Client: The target is a bacterial PII-like signaling protein.

Target sequence: MNGYQVTFFTQQDRRHHGKPLADWLMLLAGELGLRGATLIPASEGIGHHHRFHSAHFFELADQPLSVVIAVTAEECDRLFDRLKSEDVRIFYIKTAIEFGVLGNESA

Starting design, a 91-residue minibinder: SNEIIVGNIENPDDPVSLQKLVDEYKDELKKIIKVLDKLEAAGGNSKKLKKELKKLAKDLIKKMKKKYPKQFNDDDPGMLFIIYQMILRLQ

Folding the sequences together gives this model.
Amino acid sequence: MNGYQVTFFTQQDRRHHGKPLADWLMLLAGELGLRGATLIPASEGIGHHHRFHSAHFFELADQPLSVVIAVTAEECDRLFDRLKSEDVRIFYIKTAIEFGVLGNESA
Amino acid sequence: SNEIIVGNIENPDDPVSLQKLVDEYKDELKKIIKVLDKLEAAGGNSKKLKKELKKLAKDLIKKMKKKYPKQFNDDDPGMLFIIYQMILRLQ
């Protein structure tokens, strides 16, 4: 299926409605029936020889976190509409992706 | 399209292209990469280079907020993520 990968950037101390914002986002993803939500510490670098760069760059931040969500266009609209109605301020990147399940669905 | 879009949920209708940001701040990003390379060569053991990295990141954040005040705000650690995404794309 076609859609978007949306990566939200926050930190552990950021809160929304008395919850850590990243945890609240994970709960919201479940409420909306989204299936591709993952919480990632920022120290989980990408790029095989640039792991040293990401580790030292993110020493500048206090416990940085990201939440990665795979959505269809319709799900993305519902997610963003809900976040806007909640007055959530959060940075994101959005990129077009193709996603799906290969083989047997895991339980 | 494969374009990477950068935004803030407060203003979701005003996203900016990650590639546009990379092109605009290329010189600043290169300075940050040079410091990261020097830190790697020193095994991460230089307080001077860590202070320089912090200054360069802070100065770039200031420039980005001045040019894109709707998309970027003051003192948000999330801007470090955006800068690192720009670094990854430049490389």

What does the site look like?

Consultant: The binder's first strand pairs with the target's backbone from Ile90 to Lys94. Its helices cover the target's helical stretch around His53, Phe57 and Leu60, and the strand surface around Phe9. All structures and binding effects here are computed, not measured.

Client: Take E40S. The binder's Glu40, in its first helix, rests against the target's Phe52.

Consultant: The modelled interface is essentially unchanged, so the starting design remains the incumbent, our best so far. Serine still meets Phe52, suggesting that neither length nor charge is needed there.

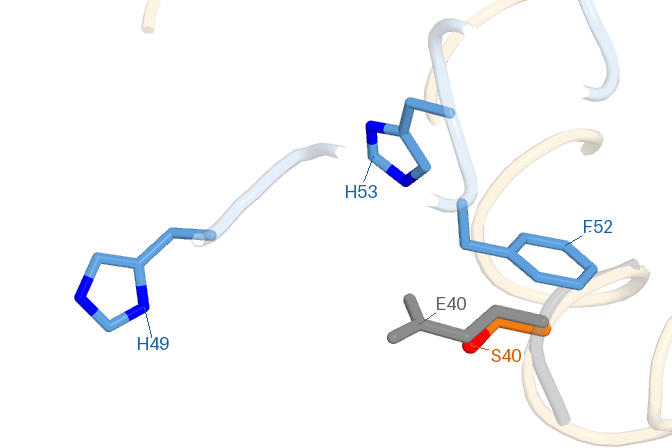
E40S near the target's His49, Phe52 and His53, with the old side chain gray, the new one orange and target residues blue. Throughout, dashed lines are the polar contacts of just the one model drawn; some don't hold up in repeat predictions, and the text doesn't count them.

Client: What about N73L? Asn73, in a binder loop, only grazes the target's Arg89.

Consultant: There is no predicted gain or loss, and the edit is dropped. Leucine brushes Arg89 and Phe91, probably too lightly to bury much surface.

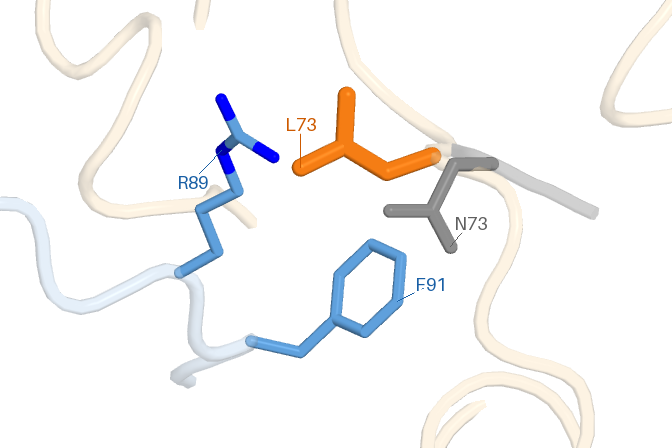
N73L beside the target's Arg89 and Phe91.

Client: And L88F+Q91P? Near the binder's end, Leu88 skims the target's Ile46, and Gln91 skims His50 and His53.

Consultant: This variant is predicted to bind about as well as the incumbent, which stays. Phe88 lies against His50, whose backbone gains a hydrogen bond from the binder's Tyr84, while proline makes no lasting contact. These changes may be minor or may cancel.

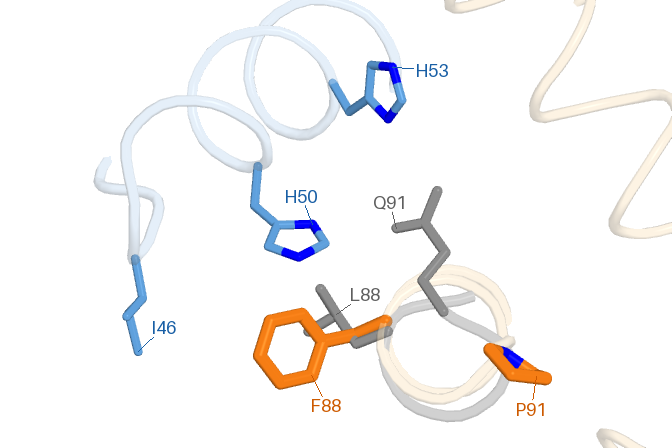
L88F+Q91P with the target's Ile46, His50 and His53.

Client: Next is F81Q+Q85H, in the binder's third helix. Phe81 sits among the target's Phe9, Ala42, Phe58, Pro64 and Leu65; Gln85 touches Phe9 and Ile93.

Consultant: The modelled interface improves, and this becomes the incumbent. Gln81 keeps most of the packing and hydrogen-bonds to the target's Ser66 and the backbone of Thr10 and Leu65. His85 keeps its predecessor's partners. An amide plausibly satisfies polar groups that a phenyl ring cannot, though either edit could contribute.

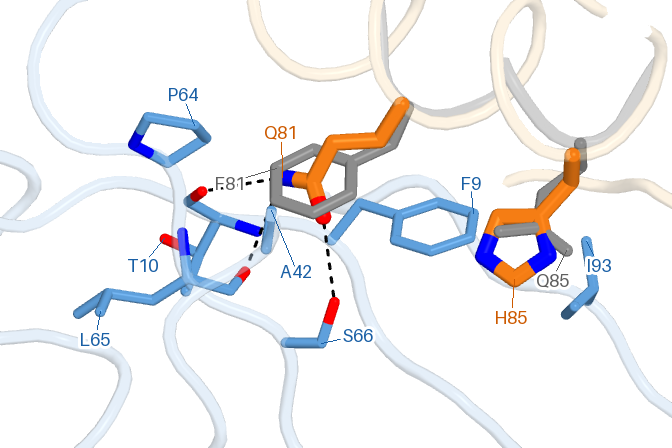
F81Q+Q85H among the target's Phe9, Thr10, Ala42, Pro64, Leu65, Ser66 and Ile93.

Client: How does P77D+Q81F fare? Pro77, early in that helix, touches the target's Gln11, and Gln81 makes the bonds you just described.

Consultant: It is a predicted loss, so neither edit stays. Asp77 reaches the target's Ala61 and bonds to the backbone of Asp62, but Phe81 gives up the glutamine's hydrogen bonds. That could be the cost, as could placing one aspartate near another.

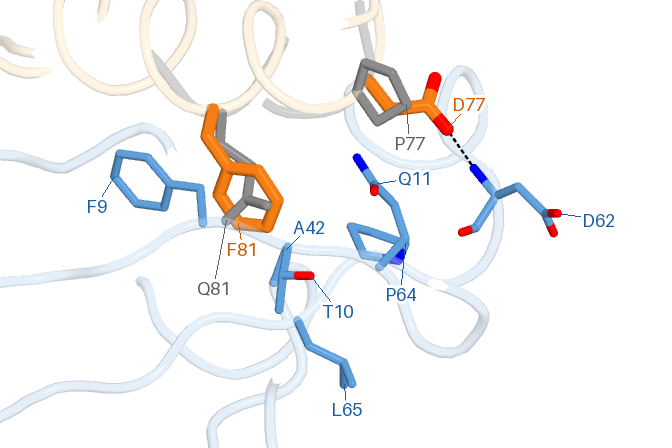
P77D+Q81F with the target's Phe9, Thr10, Gln11, Ala42, Asp62, Pro64 and Leu65.

Client: Consider I5L. Ile5, in the binder's strand, pairs backbones with the target's Lys94 and also leans on it.

Consultant: The variant is predicted to bind better and takes over as incumbent. Leucine keeps the backbone bond but loses the packing, while the binder's Asn73 gains a backbone bond to the target's Arg89. The local contacts offer no clear explanation.

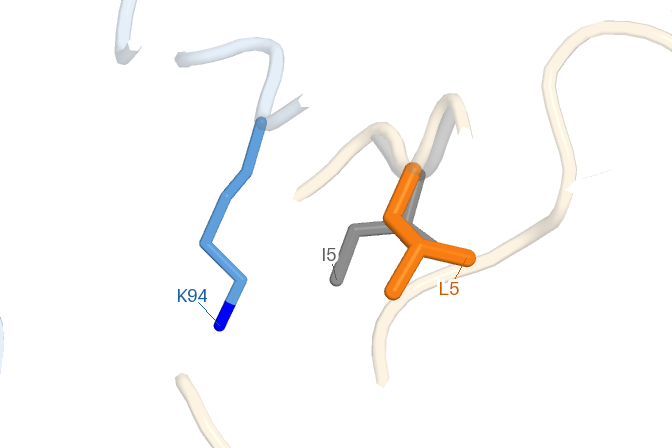
I5L beside the target's Lys94.

Client: And next door, V6I? Val6 lies against the target's Ile93.

Consultant: The modelled interface deteriorates, so valine stays. Isoleucine touches the same partner. Its extra carbon may fit poorly, but the contacts do not show why.

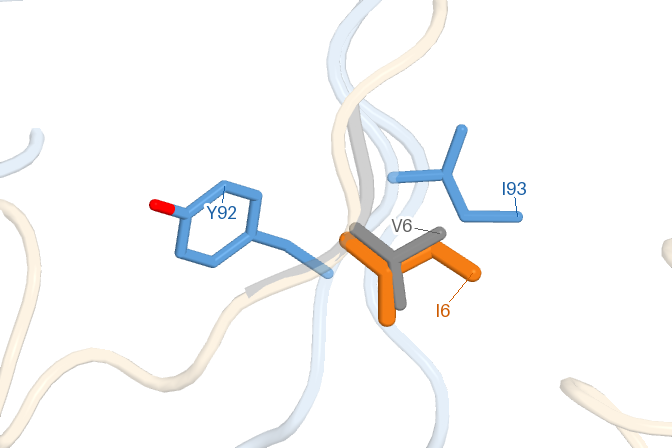
V6I with the target's Tyr92 and Ile93.

Client: What of Q81Y? The binder's Gln81 occupies the pocket by the target's Phe9, bonding to Thr10, Leu65 and Ser66.

Consultant: Tyrosine is predicted to bind worse and is not kept. It packs broadly and retains the backbone bonds to Thr10 and Leu65, though not the bond to Ser66. Polarity alone seems insufficient; a rigid ring may fit less comfortably than a flexible amide.

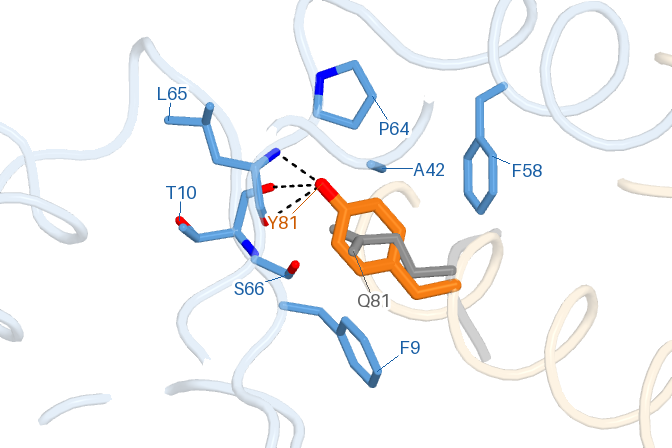
Q81Y among the target's Phe9, Thr10, Ala42, Phe58, Pro64, Leu65 and Ser66.

Client: Then Q71I. The binder's loop residue Gln71 has only a glancing contact with the target's Phe91.

Consultant: The prediction hardly moves, and the incumbent stands. Isoleucine is equally distant, so its hydrophobic surface probably goes unused. Nearby, the binder's Phe72 picks up Phe91, while Asn73 loses its bond to Arg89.

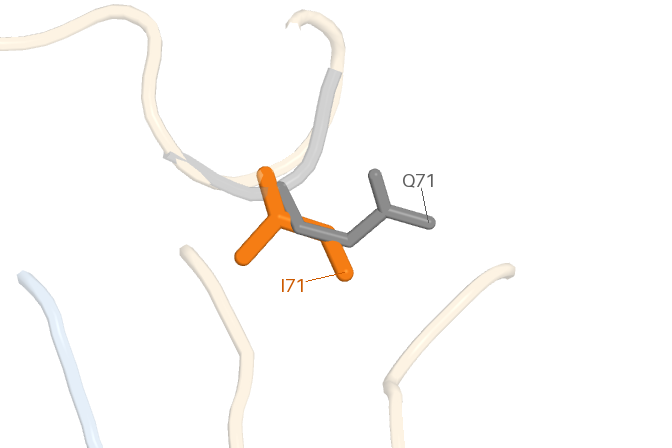
Q71I, with no target residue near enough to be drawn.

Client: What happens with I9L+L80V? The binder's Ile9 nestles among the target's Phe8, Phe80, Leu83, Lys84, Ile90 and Tyr92. Its Leu80, in the third helix, covers Phe57, Leu60 and Ala61.

Consultant: That is a large predicted loss, and both edits are discarded. Leu9 keeps most partners and the backbone bond to Ile90, but loses Lys84. Val80 adds Phe58, while the binder's Gln81 loses Ala42 and its bonds to Leu65 and Ser66. Altered branching may shift how the binder seats, but the blame cannot be divided.

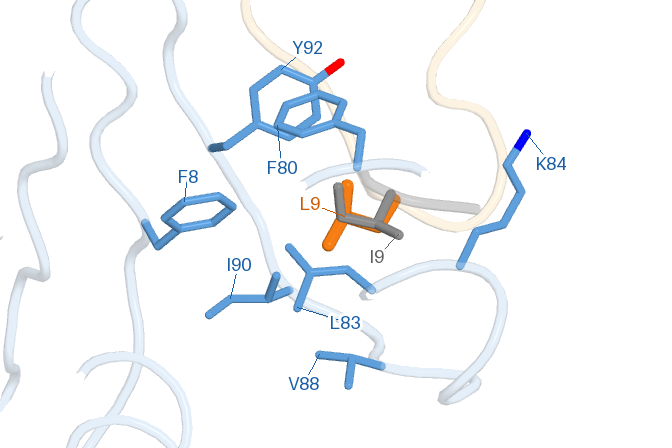
I9L among the target's Phe8, Phe80, Leu83, Lys84, Val88, Ile90 and Tyr92.

Client: How about E10G? Glu10, in the loop after the binder's strand, forms a salt bridge with the target's Arg89.

Consultant: Predicted binding holds level, and the incumbent is retained. Glycine loses the bridge and merely skirts Val88 and Arg89. The charge pair apparently adds little, as is common where water competes for both partners.

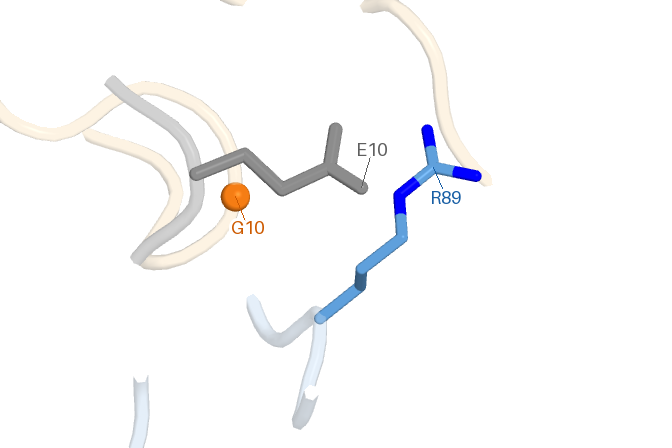
E10G beside the target's Arg89.

Client: And I9R? The binder's Ile9 fills that hydrophobic pocket and pairs backbones with the target's Ile90.

Consultant: The modelled interface deteriorates sharply, so isoleucine stays. Arginine forms a salt bridge with the target's Asp87 and bonds to the backbone of Val88, but abandons Phe8, Phe80, Ile90 and Tyr92. New polar contacts seemingly cannot repay the vacated pocket and lost backbone pairing.

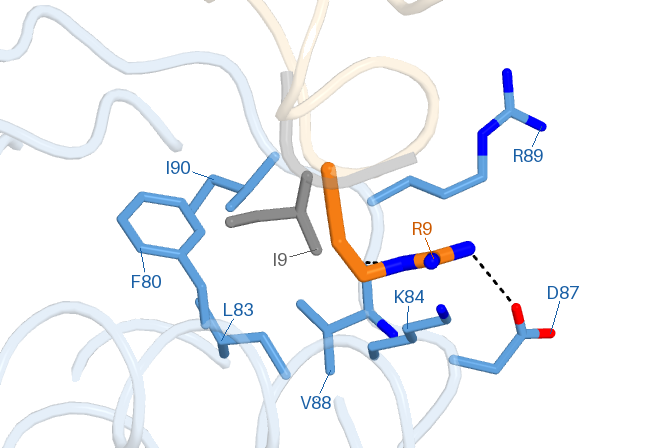
I9R with the target's Phe80, Leu83, Lys84, Asp87, Val88, Arg89 and Ile90.

Client: What about Q81L? The binder's Gln81 combines packing around the target's Phe9 with hydrogen bonds.

Consultant: This variant is predicted to bind worse, and glutamine remains. Leucine touches Phe9, Phe58 and Pro64, but loses Ala42 and the hydrogen bonds. Together with tyrosine, it suggests the pocket wants both polarity and a slim shape.

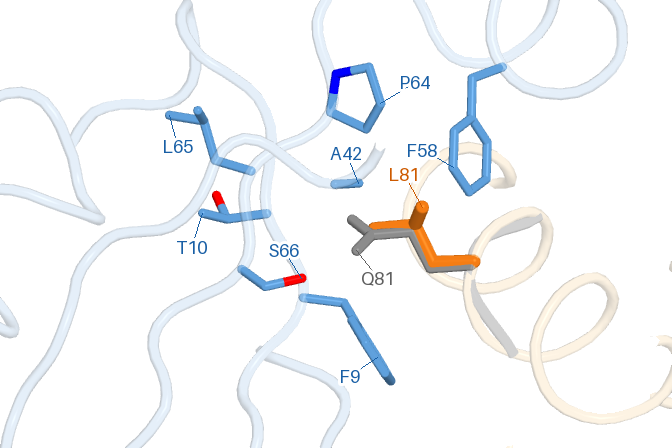
Q81L among the target's Phe9, Thr10, Ala42, Phe58, Pro64, Leu65 and Ser66.

Client: Take L36F+E40L, in the binder's first helix. Leu36 touches the target's His53 and Phe57, and Glu40 touches Phe52.

Consultant: The pair brings a predicted loss and is set aside. Both new residues reach His56, but position 40 leaves Phe52. The binder also loses Ile32 against Phe57, Leu39 against Phe52 and Asp37's hydrogen bond to His53. The larger ring may displace the helix, though neither edit is isolated.

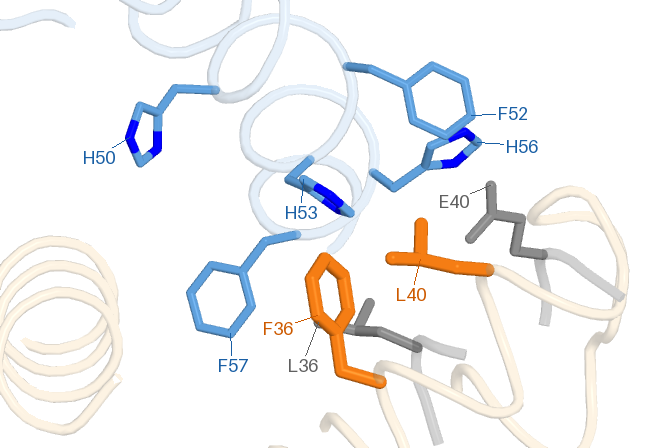
L36F+E40L with the target's His50, Phe52, His53, His56 and Phe57.

Client: And P77T? The binder's Pro77 touches just the target's Gln11.

Consultant: Here the modelled interface improves, giving a new incumbent. Threonine keeps Gln11, adds Ala61 and Pro64, and bonds to the backbone of Asp62. Aspartate made that bond too, so threonine's neutrality and extra packing may matter, though that variant also changed position 81. The binder's Gln81 now loses its bonds to Leu65 and Ser66, so those appear dispensable.

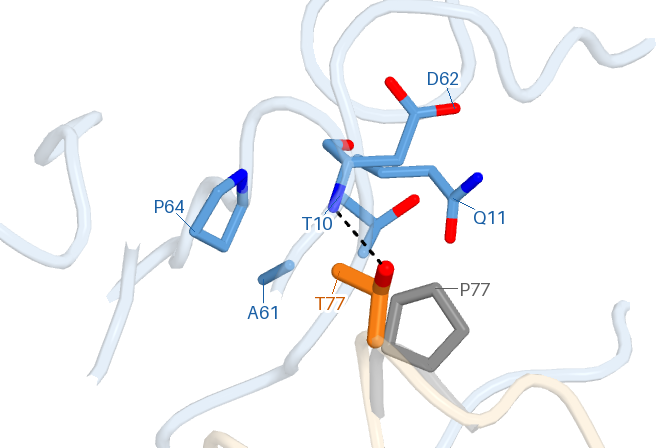
P77T with the target's Thr10, Gln11, Ala61, Asp62 and Pro64.

Client: What does N8L+D76K do? Asn8, in the binder's strand, rests on the target's Phe91. Asp76, opening the third helix, has no stable partner on the target.

Consultant: It yields a predicted gain, and both edits join the incumbent. Leu8 offers Phe91 a hydrophobic surface, and Lys76 bonds to the target's Leu60 backbone. The binder's loop contacts also shift: Asn73 and Asp75 meet Phe91, while Asp74 leaves Phe91 and Arg14. Either edit could be responsible.

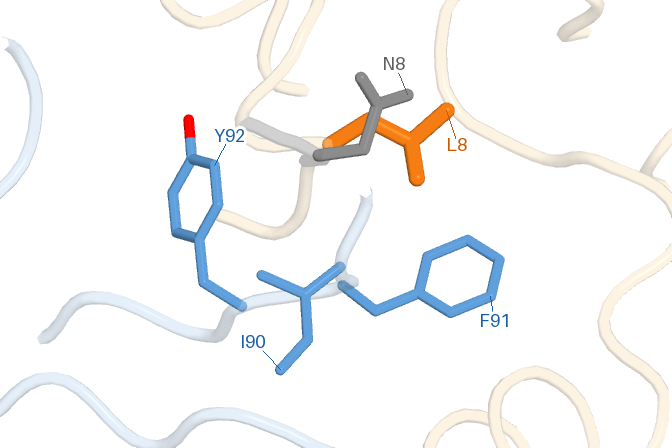
N8L with the target's Ile90, Phe91 and Tyr92.

Client: Now I4V+Y84F. The binder's Ile4 touches the target's Thr95. Tyr84, in the third helix, lies against His53, Ser54, Phe57 and Phe58, and bonds to Ser54's backbone.

Consultant: No real change is predicted, so the incumbent stays. Val4 still meets Thr95. Phe84 loses the hydrogen bond, but keeps the packing and adds Ile46. The ring probably matters more than the hydroxyl.

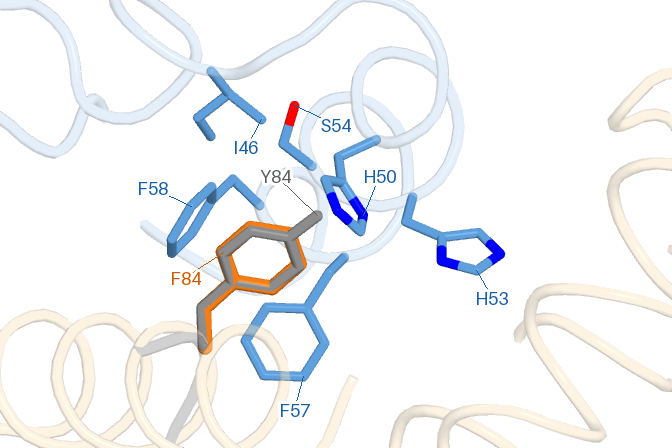
Y84F with the target's Ile46, His50, His53, Ser54, Phe57 and Phe58.

Client: And A57E? The binder's Ala57, in its second helix, lightly touches the target's Leu60.

Consultant: Glutamate is predicted to bind worse and is rejected. It presses on the target's Phe57, while the binder's Leu53 loses Phe57 and Leu60, and Leu39 loses His56. A larger, charged side chain likely disturbs this hydrophobic patch.

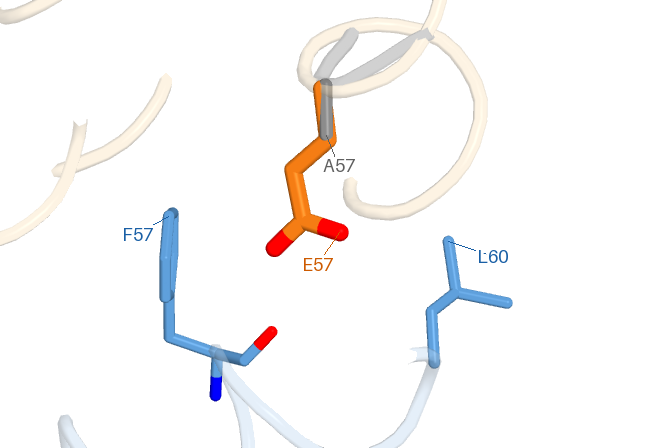
A57E beside the target's Phe57 and Leu60.

Client: Which design is best overall?

Consultant: The one carrying I5L+N8L+D76K+P77T+F81Q+Q85H. It is predicted to bind far better than the start, and its modelled interface is confident.

Final sequence: SNEILVGLIENPDDPVSLQKLVDEYKDELKKIIKVLDKLEAAGGNSKKLKKELKKLAKDLIKKMKKKYPKQFNDDKTGMLQIIYHMILRLQ

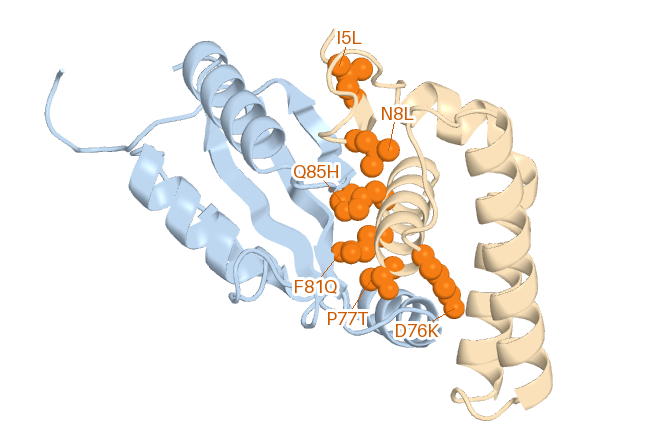
The final complex, with the target pale blue, the binder pale orange and side chains that differ from the start as orange spheres.

Client: So what does this target want from a binder?

Consultant: The predictions favor a strand paired with the target's Ile90, Tyr92 and Lys94, with leucine at binder position 5, valine at 6 and isoleucine at 9, filling the pocket by the target's Phe8 and Phe80. They favor glutamine at binder position 81, reaching the target's Thr10 backbone, and threonine at 77, near Asp62. Leu8, Lys76 and His85 belong to the preferred binder, though each arrived with another edit.

Around the target's Phe57, the preferred binder keeps hydrophobic Leu36, Leu53 and Leu80, a small Ala57 and an aromatic ring at 84. Binder positions 10, 71 and 73 look tolerant, and 40 accepts serine. The predictions argue against arginine at binder position 9, glutamate at 57, isoleucine at 6, and aromatic or purely hydrophobic residues at 81.